Mutations in an antibody Fv designed against NEDD8

An exposed leucine, carried on a loop at the edge of a β-sheet, marks this site on the ubiquitin-like protein NEDD8. Beside it lie a hydrophobic patch, a polar rim and the C-terminal tail of the sequence used here. All structures and binding outcomes are computational predictions, with no affinity measurement behind them.

Target sequence: MLIKVKTLTGKEIEIDIEPTDKVDRIKERVEEKEGIPPQQQRLIFSGKQMNDDKTAADYKVQGGSVLHLVLALRGGDSILTPCV

Starting Fv: VH: EVQLLESGPGLVKPSQTLSLTCTVSGGSIIDDDYVWSWIRQHPGKGLEWIGYINYSGRANYNPSLKSRVAMSVDTSKNQFSLTLSSVTAADTAVYYCARMNRFLFFADIWGQGTLVTVSS VL: DIQMTQSPSSLSASVGDRVTIACRASQSIGLYLNWYQQKPGKAPKLLIYAADSLESGVPSRFSGSGSGTDFTLTISSVRPEDFATYFCQQFFSDSLTFGQGTKVDIK

The two are predicted to dock like this:
């Protein structure tokens, strides 16, 4: 199924995934297109951060779904202003 | 179902400190997908963000209020709190607590609001 | 601080009208914008996040568009329950700011 990954600067990429794909695999496909290491990626769907060990189906991701990509500035999270 | 409820005095005298507590129920304040926010609305006016705090006690404040505001979290009571010092009539507002997404900074759950009046 | 200016400050509409509300940022903010609805005596309710993403449970007649400095909230066919005040909110900076609000009244 085709999904969109969107940054807050307005950049969109389209990736083809299966419902059984884990989130870490989705992040690898984002890396293939954008060169961003998975450890720097935060994927947000329906307001929730997606955990690497869960699947697209666990978050009810469907064809045409939009995931928001937010980048970690230093490889860990704290209260930070999001930047891409 | 996550719910937030503000509590505290509805009347505060000028120059005193306003203190409010938000109780979180049906969810956990230690959920690190969220920050916990205070937002106020002056009578007949728009919304003003006061600050947010995470479960570890790290806070970020509106620069216009920063010198007078402090926030805290009590994880054992599932609560977070606001103090605003040296209040004036300009601080009269409805005060909301809100759950805010840590990544996209939207408030998806709000308390009902509590009116705080600053009057002699 | 990033100033958010909404226009108009108020408007009147009949049921079934297409309503548009503008929000302008004092600097470019990408898609770092959220929209809220507030009915009298109630807390605000999230409608749209990240400029154009619809919150769960929000009717599809609501949509958001824009990027950079100019953003629009659209109600394609206004219903009686949509008469409310609408706020935009930026999160590009770590000092969150709201627009002053747009009141939508029955004509």
């Amino acid at each position: 199924m085709l999904i969109k990954v969107k940054t807050l600067t307005g950049k969109e990429i389209e990736i083809d995934i299966e419902p059984t794909d884990k989130v870490d695999r989705i992040k690898e496909r984002v890396e293939e297109k954008e060169g961003i290491p998975p450890q720097q990626q935060r994927l947000i769907f329906s307001g929730k951060q997606m955990n690497d060990d869960k699947t697209a189906a666990d978050y009810k991701v469907q064809g045409g779904s939009v995931l928001h990509l937010v980048l970690a500035l230093r490889g860990g999270d704290s209260i930070l202003t999001p930047c891409v | 179902e996550v719910q937030l409820l503000e509590s505290g005095p509805g009347l505060v005298k000028p120059s005193q400190t306003l203190s409010l507590t938000c109780t979180v129920s049906g969810g956990s304040i230690i959920d690190d997908d969220y920050v916990w926010s205070w937002i106020r609305q002056h009578p007949g006016k728009g919304l003003e963000w006061i600050g947010y705090i995470n479960y570890s006690g790290r806070a970020n404040y509106n620069p216009s209020l920063k010198s007078r505001v402090a926030m805290s979290v009590d994880t054992s009571k599932n609560q977070f709190s606001l103090t605003l010092s040296s209040v004036t009539a300009a601080d009269t507002a409805v005060y909301y607590c809100a759950r805010m997404n840590r990544f996209l900074f939207f408030a998806d759950i709000w308390g009902q609001g509590t009116l705080v009046t600053v009057s002699s | 601080d990033i100033q958010m200016t909404q226009s108009p400050s108020s408007l009147s509409a009949s049921v079934g009208d297409r309503v548009t509300i503008a929000c302008r940022a004092s600097q470019s903010i990408g898609l770092y914008l959220n929209w809220y609805q507030q009915k009298p005596g109630k807390a605000p309710k999230l409608l749209i996040y990240a400029a154009d993403s619809l919150e769960s449970g929000v009717p599809s007649r609501f949509s958001g568009s824009g990027s950079g400095t100019d953003f629009t909230l659209t109600i394609s066919s206004v219903r009686p329950e949509d008469f409310a005040t609408y706020f935009c909110q930026q999160f590009f900076s770590d000092s969150l700011t709201f627009g002053q609000g747009t009141k939508v009244d029955i004509k």

The prefixes H: and L: mark the binder's heavy and light chains, and unprefixed residues belong to the target. Numbering is sequential along each chain and follows no antibody scheme. Each trial is built on and compared with the baseline, the best design up to that point.

At the start, the loop residue Leu8 is surrounded by H:Leu104, L:Leu31, L:Tyr32 and L:Phe91. H:Phe103 lies against Arg42, Ile44 and Gln49. L:Asp52 forms a salt bridge with Lys6, L:Ser53 hydrogen-bonds to His68, and residues of both chains meet the tail between Ile79 and Pro82.

Trial 1. L:Gly30→Leu in CDR-L1, when compared with the baseline, produces equivalent predicted binding. The glycine only grazes Leu8, whereas leucine reaches Thr9, but neighbouring L:Leu31 loses its packing against Lys6. The two changes may cancel, and the mutation is not kept.

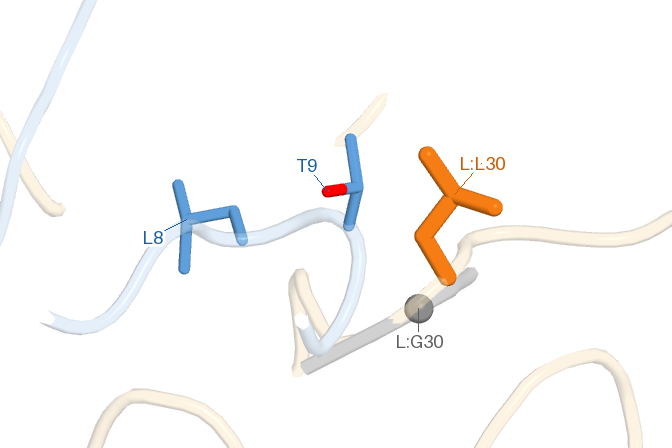
L:Gly30→Leu beside Leu8 and Thr9, with the old side chain in gray, the new one in orange and target residues in blue. Throughout, dashed lines are the polar contacts of just the one model drawn; the text counts only contacts that most of the models share.

Trial 2. The outcome of L:Ser53→Thr in CDR-L2 is a predicted gain in binding. Threonine preserves the hydrogen bond to His68 and also packs against it, so the added methyl group plausibly improves the fit. Elsewhere, H:Arg58 gains a salt bridge with Asp77, which may contribute, and H:Asn54 leaves Ile79. This design becomes the baseline.

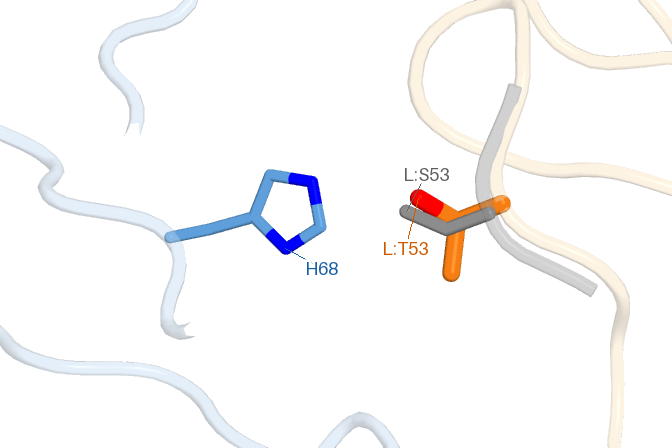
L:Ser53→Thr with His68.

Trial 3. Relative to the baseline, L:Tyr49→Arg makes the modelled interaction far weaker. This framework tyrosine only brushes Ser46, Gly47 and His68, yet the arginine variant cannot be placed reliably on the target. Such light contacts do not explain the loss, though a flexible, charged chain may be a poor substitute for a ring beside the binding loops. Tyrosine stays.

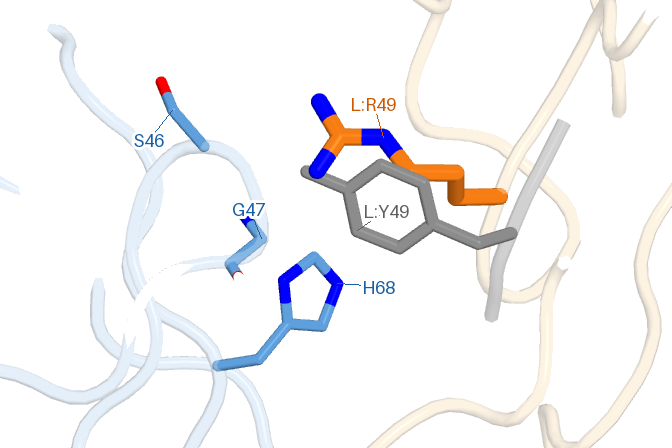
L:Tyr49→Arg near Ser46, Gly47 and His68.

Trial 4. In CDR-H3, H:Phe106→Leu weakens predicted binding. Phenylalanine makes marginal contact with Gly47, while leucine makes no lasting contact with the target. The binder shifts position and L:Thr53 stops packing on His68, suggesting that the ring helps set the binder's orientation. The baseline is unchanged.

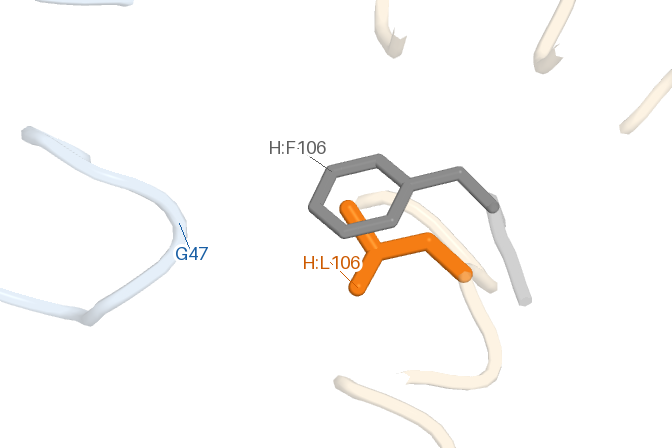
H:Phe106→Leu near Gly47.

Trial 5. H:Arg102→Gln and H:Phe103→Leu are evaluated together in CDR-H3, and the result is a tighter predicted binder than the baseline. Arginine scarcely reaches Gln49 and Ser78, whereas glutamine hydrogen-bonds to Gln49. Leucine covers Arg42, Ile44 and Gln49 as phenylalanine does, and H:Asn54 returns to Ile79. The new hydrogen bond or a better aliphatic fit could be responsible, but their effects cannot be separated. Both mutations are carried forward.

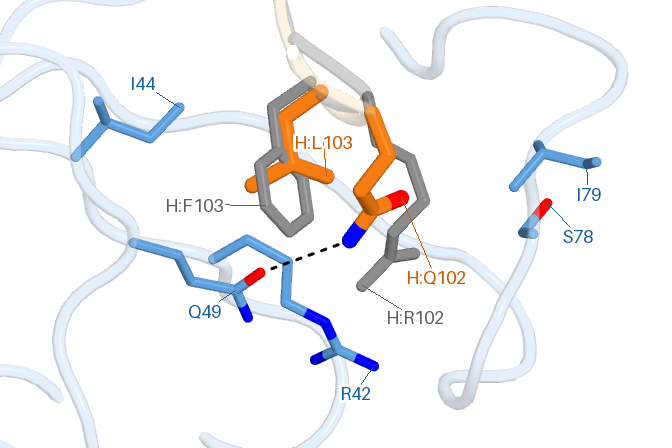
H:Arg102→Gln and H:Phe103→Leu with Arg42, Ile44, Gln49, Ser78 and Ile79.

Trial 6. With L:Tyr49→His in place, the target is predicted to be engaged far worse than by the baseline. The tyrosine now hydrogen-bonds to the backbone of Gly47, while the histidine variant has no dependable binding geometry. Histidine is aromatic but shorter, so tyrosine's reach and hydroxyl may matter as well as its ring. The mutation is dropped.

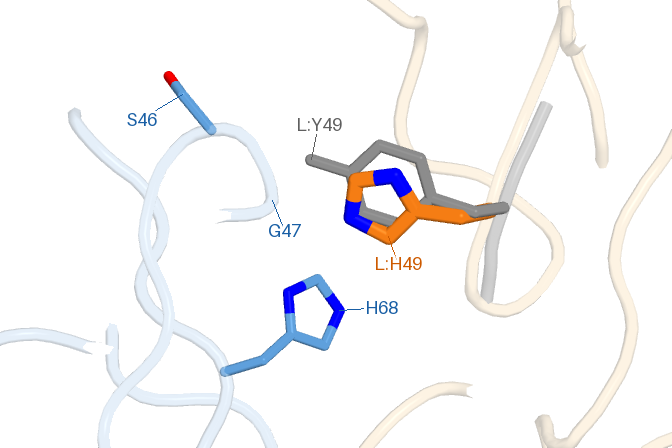
L:Tyr49→His near Ser46, Gly47 and His68.

Trial 7. H:Leu104→Ala with L:Phe92→Pro, when compared with the baseline, produces much looser predicted binding. H:Leu104 packs against Leu8 and Ile44, L:Phe92 only skims Pro82, and the variant yields no trustworthy complex. Alanine may leave a gap over the hydrophobic patch, and proline may distort CDR-L3. Either could account for the loss, and neither is kept.

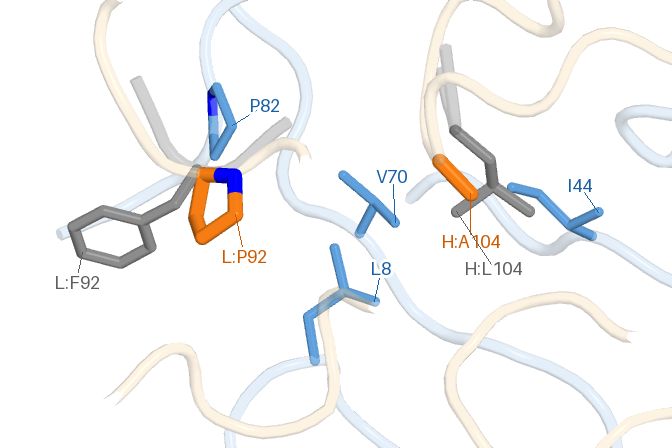
H:Leu104→Ala and L:Phe92→Pro with Leu8, Ile44, Val70 and Pro82.

Trial 8. The outcome of H:Gln102→Arg with L:Tyr32→Leu is a large predicted loss of binding. Locally little is lost: arginine retains the Gln49 hydrogen bond, and leucine keeps Leu8 and adds Pro82. L:Phe92 also gains Val84. However, H:Leu104 and L:Phe91 both disengage from Leu8, and H:Asn54 from Ile79. The loosened enclosure of Leu8 is a plausible cause, though it cannot be assigned to either mutation. The baseline stands.

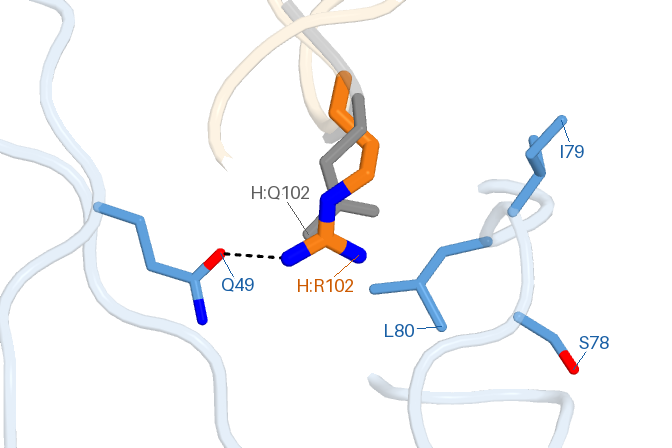
H:Gln102→Arg with Gln49, Ser78, Ile79 and Leu80.

Trial 9. Relative to the baseline, L:Tyr32→Trp, L:Phe92→Val and L:Ser93→Met make the predicted interaction far weaker. Tryptophan extends from Leu8 to Val70 and Pro82, valine picks up Val84, and methionine, like serine, hardly meets Pro82. Meanwhile L:Phe91 again loses Leu8, and the H:Gln102 bond to Gln49 disappears. Extra packing toward the tail apparently fails to make up for these losses, and the set is discarded.

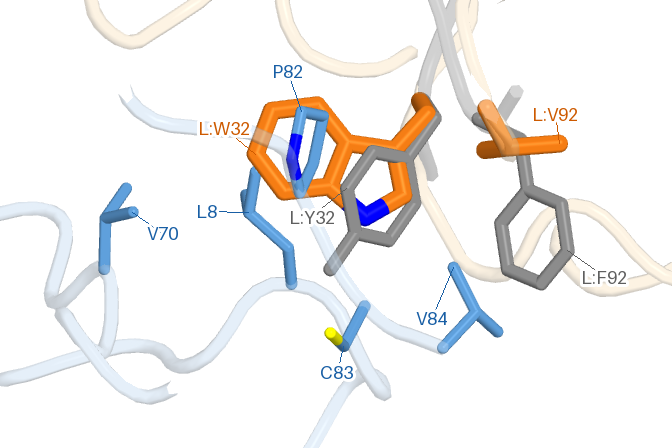
L:Tyr32→Trp and L:Phe92→Val with Leu8, Val70, Pro82, Cys83 and Val84.

Trial 10. In CDR-L1, L:Tyr32→Gln leaves predicted binding essentially as it is. Glutamine still packs on Leu8 and also reaches Pro82, while H:Asn54 loses Ile79. An aromatic ring thus seems dispensable here, perhaps because the methylene groups of a polar chain can cover Leu8. The baseline retains tyrosine.

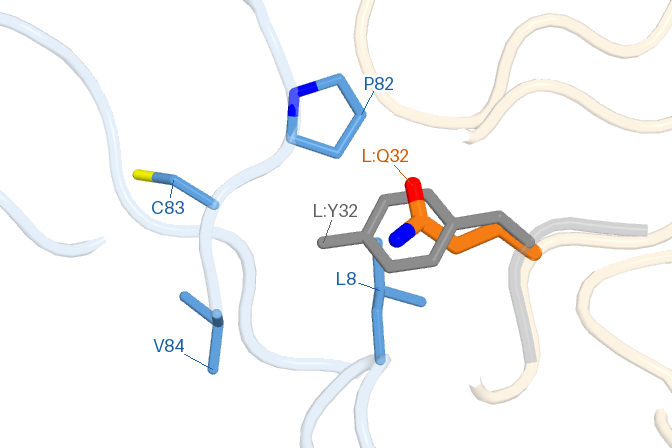
L:Tyr32→Gln with Leu8, Pro82, Cys83 and Val84.

Trial 11. H:Leu103→Gln, L:Tyr32→Arg and L:Tyr49→Leu are evaluated as a set, giving a looser predicted binder than the baseline. Glutamine keeps Arg42 and Ile44 but loses Gln49, and arginine maintains packing on Leu8. L:Leu49 cannot supply tyrosine's hydrogen bond to Gly47 and only grazes His68. The H:Arg58 salt bridge to Asp77 and the H:Gln102 bond to Gln49 also go. Earlier results make position 49 a suspect, although a polar group over Ile44 may also be costly. None is adopted.

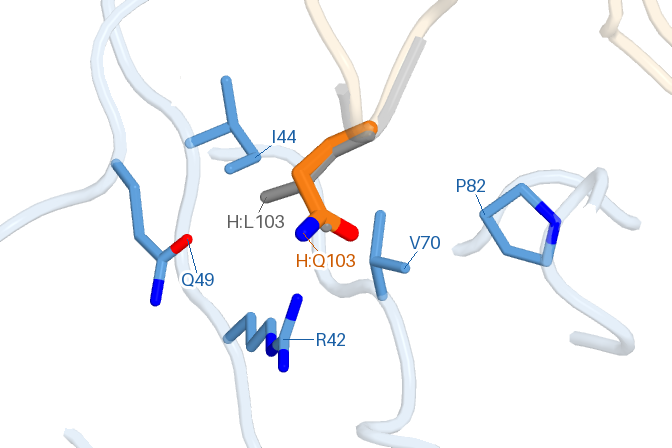
H:Leu103→Gln with Arg42, Ile44, Gln49, Val70 and Pro82.

Trial 12. With L:Leu31→Val in place, the target is engaged less well in the model than by the baseline. Valine preserves the backbone-to-backbone hydrogen bond with Leu8 and the packing on Leu8 and Gly10, but falls short of Lys6. H:Asn54 also leaves Ile79. Leucine's length and shape probably suit this loop better, though the Lys6 contact vanishes without a net penalty in trial 1. Leucine is retained.

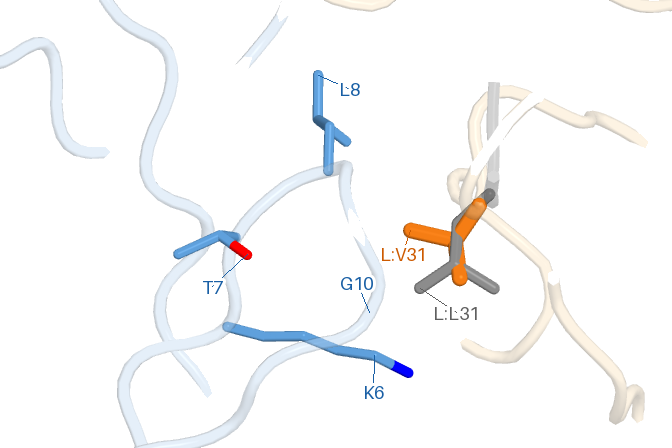
L:Leu31→Val with Lys6, Thr7, Leu8 and Gly10.

Trial 13. H:Asn101→Leu, L:Gly30→Gln and L:Tyr32→Arg, when compared with the baseline, produce tighter predicted binding. Leucine gives up asparagine's hydrogen bond to the Gly47 backbone and sits loosely near Ile44, Gly47 and Gln49. Glutamine adds packing on Thr9, and arginine continues to cover Leu8. H:Phe106 and L:Tyr49 now pack against Gly47, and H:Asp33 against Gln49. The contacts of H:Asn54 with Ile79, H:Arg58 with Asp77 and H:Gln102 with Gln49 are lost. Closer seating around Gly47 may outweigh these losses, but no single mutation can be credited. All three enter the baseline.

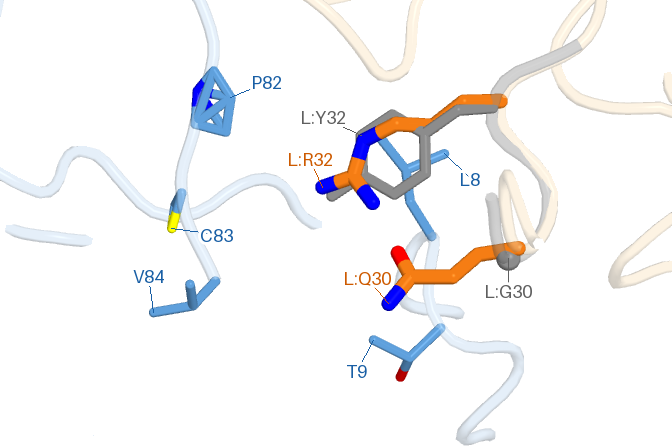
L:Gly30→Gln and L:Tyr32→Arg with Leu8, Thr9, Pro82, Cys83 and Val84.

Trial 14. The outcome of H:Gln102→Arg, H:Leu104→Met and L:Glu55→Gln is no real change in predicted binding. H:Gln102 now hydrogen-bonds to the Ile79 backbone; arginine bonds to the Ser78 backbone instead and packs on Ile79. Methionine keeps Leu8 and Ile44 and adds His68, while L:55 remains barely in reach of Gly47. These look like comparable ways of meeting the same surface, and the baseline is kept.

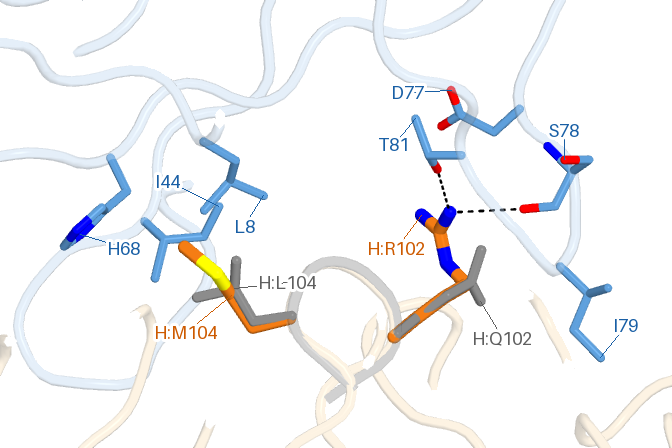
H:Gln102→Arg and H:Leu104→Met with Leu8, Ile44, His68, Ser78 and Ile79.

Trial 15. Relative to the baseline, H:Leu104→Arg, L:Leu31→Gln and L:Arg32→Lys make the computed interaction far weaker. The original residues all pack on Leu8, and the variant has no reliable placement on the target. Burying a charge between Leu8 and Ile44 is probably costly, as may be the polar replacement of L:Leu31, but the mutations are not tested singly. The set is rejected.

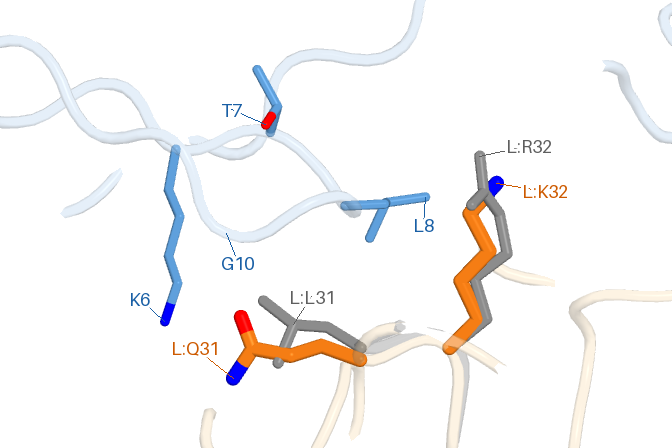
L:Leu31→Gln and L:Arg32→Lys with Lys6, Thr7, Leu8 and Gly10, the variant laid onto the earlier design's pose.

Trial 16. In CDR-H2, H:Tyr52→Asn leaves predicted binding about the same. Tyrosine packs on Leu80 in this baseline, whereas asparagine has no persistent target contact. This contact with the tail therefore seems to contribute little, and the mutation is not carried forward.

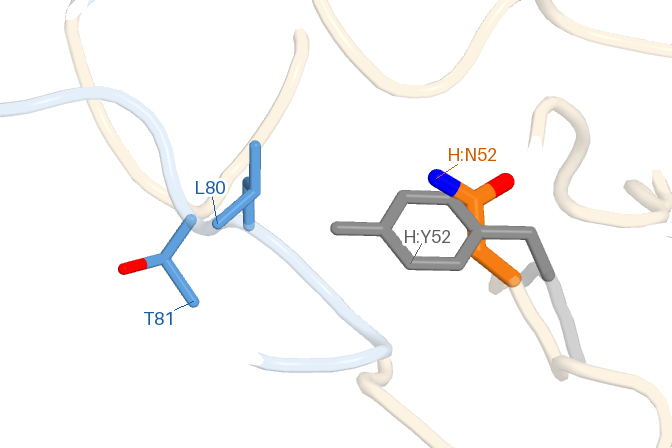
H:Tyr52→Asn near Leu80 and Thr81.

Trial 17. L:Tyr49→Trp, L:Thr53→Glu and L:Phe92→Met are evaluated together, and the resulting Fv is a looser predicted binder than the baseline. Tryptophan spreads over Ile44, Ser46, Gly47 and His68 but lacks the hydrogen bond to Gly47. Glutamate packs on His68 without threonine's hydrogen bond, and L:Ala50 loses its His68 contact. Methionine, like phenylalanine, only brushes Pro82. The broader packing may not compensate for the missing hydrogen bonds, and the baseline stands.

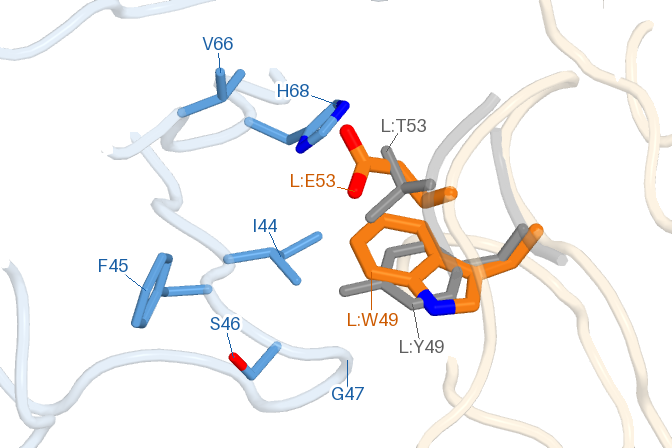
L:Tyr49→Trp and L:Thr53→Glu with Ile44, Ser46, Gly47 and His68.

Trial 18. With H:Asn54→Thr, H:Leu104→Met and L:Thr53→Ala in place, the target is predicted to be engaged about as well as by the baseline. H:54 stays at the fringe of the tail, near Ser78. Alanine surrenders the hydrogen bond and packing at His68, but methionine reaches His68 while keeping Leu8 and Ile44. L:Tyr49 gains packing on Ile44 and a hydrogen bond to the Ser46 backbone. These gains may offset the loss, and the set is not adopted.

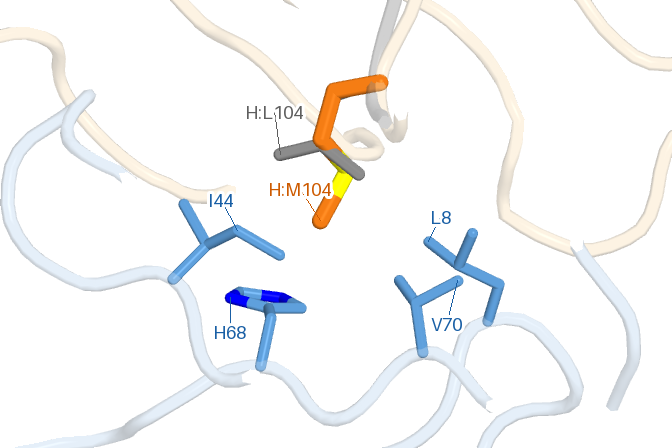
H:Leu104→Met with Leu8, Ile44, His68 and Val70.

The best design overall is that of trial 13, predicted to bind far better than the start. It carries H:Asn101→Leu, H:Arg102→Gln, H:Phe103→Leu, L:Gly30→Gln, L:Tyr32→Arg and L:Ser53→Thr. Its interface is modelled with confidence, although H:Asp32 lies near the like-charged Asp77.

Final Fv: VH: EVQLLESGPGLVKPSQTLSLTCTVSGGSIIDDDYVWSWIRQHPGKGLEWIGYINYSGRANYNPSLKSRVAMSVDTSKNQFSLTLSSVTAADTAVYYCARMLQLLFFADIWGQGTLVTVSS VL: DIQMTQSPSSLSASVGDRVTIACRASQSIQLRLNWYQQKPGKAPKLLIYAADTLESGVPSRFSGSGSGTDFTLTISSVRPEDFATYFCQQFFSDSLTFGQGTKVDIK

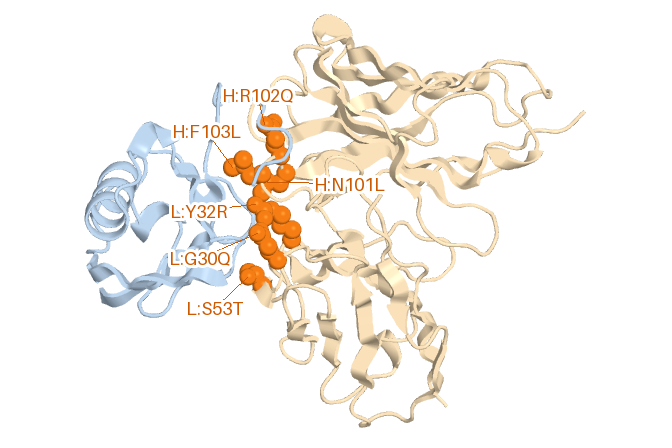
The final complex, with the target in pale blue, the binder in pale orange and side chains that differ from the start as orange spheres.

The predictions favor a binder that encloses Leu8 and covers Ile44. H:104 suits leucine or methionine, while designs containing alanine or arginine there fare very poorly. Leucine at H:103 spans Arg42, Ile44, Gln49 and Val70. L:31 favors leucine over valine, and its backbone bonds to Leu8. L:Phe91 completes the enclosure, and its departure from Leu8 accompanies large predicted losses. L:32 can be tyrosine, glutamine or, in the right combination, arginine.

Around Gly47, the predictions favor tyrosine at L:49, where every design with a replacement does worse, and phenylalanine at H:106. His68 suits threonine at L:53, which offers both a hydrogen bond and packing, although alanine is tolerated when other residues gain contacts nearby. The salt bridge from L:Asp52 to Lys6 is present in both the starting and final designs, but its value is untested. The changes to avoid are replacing L:Tyr49, shrinking L:Leu31 or H:Phe106, putting charge on the hydrophobic patch, and trading contact with Leu8 for contact with the tail.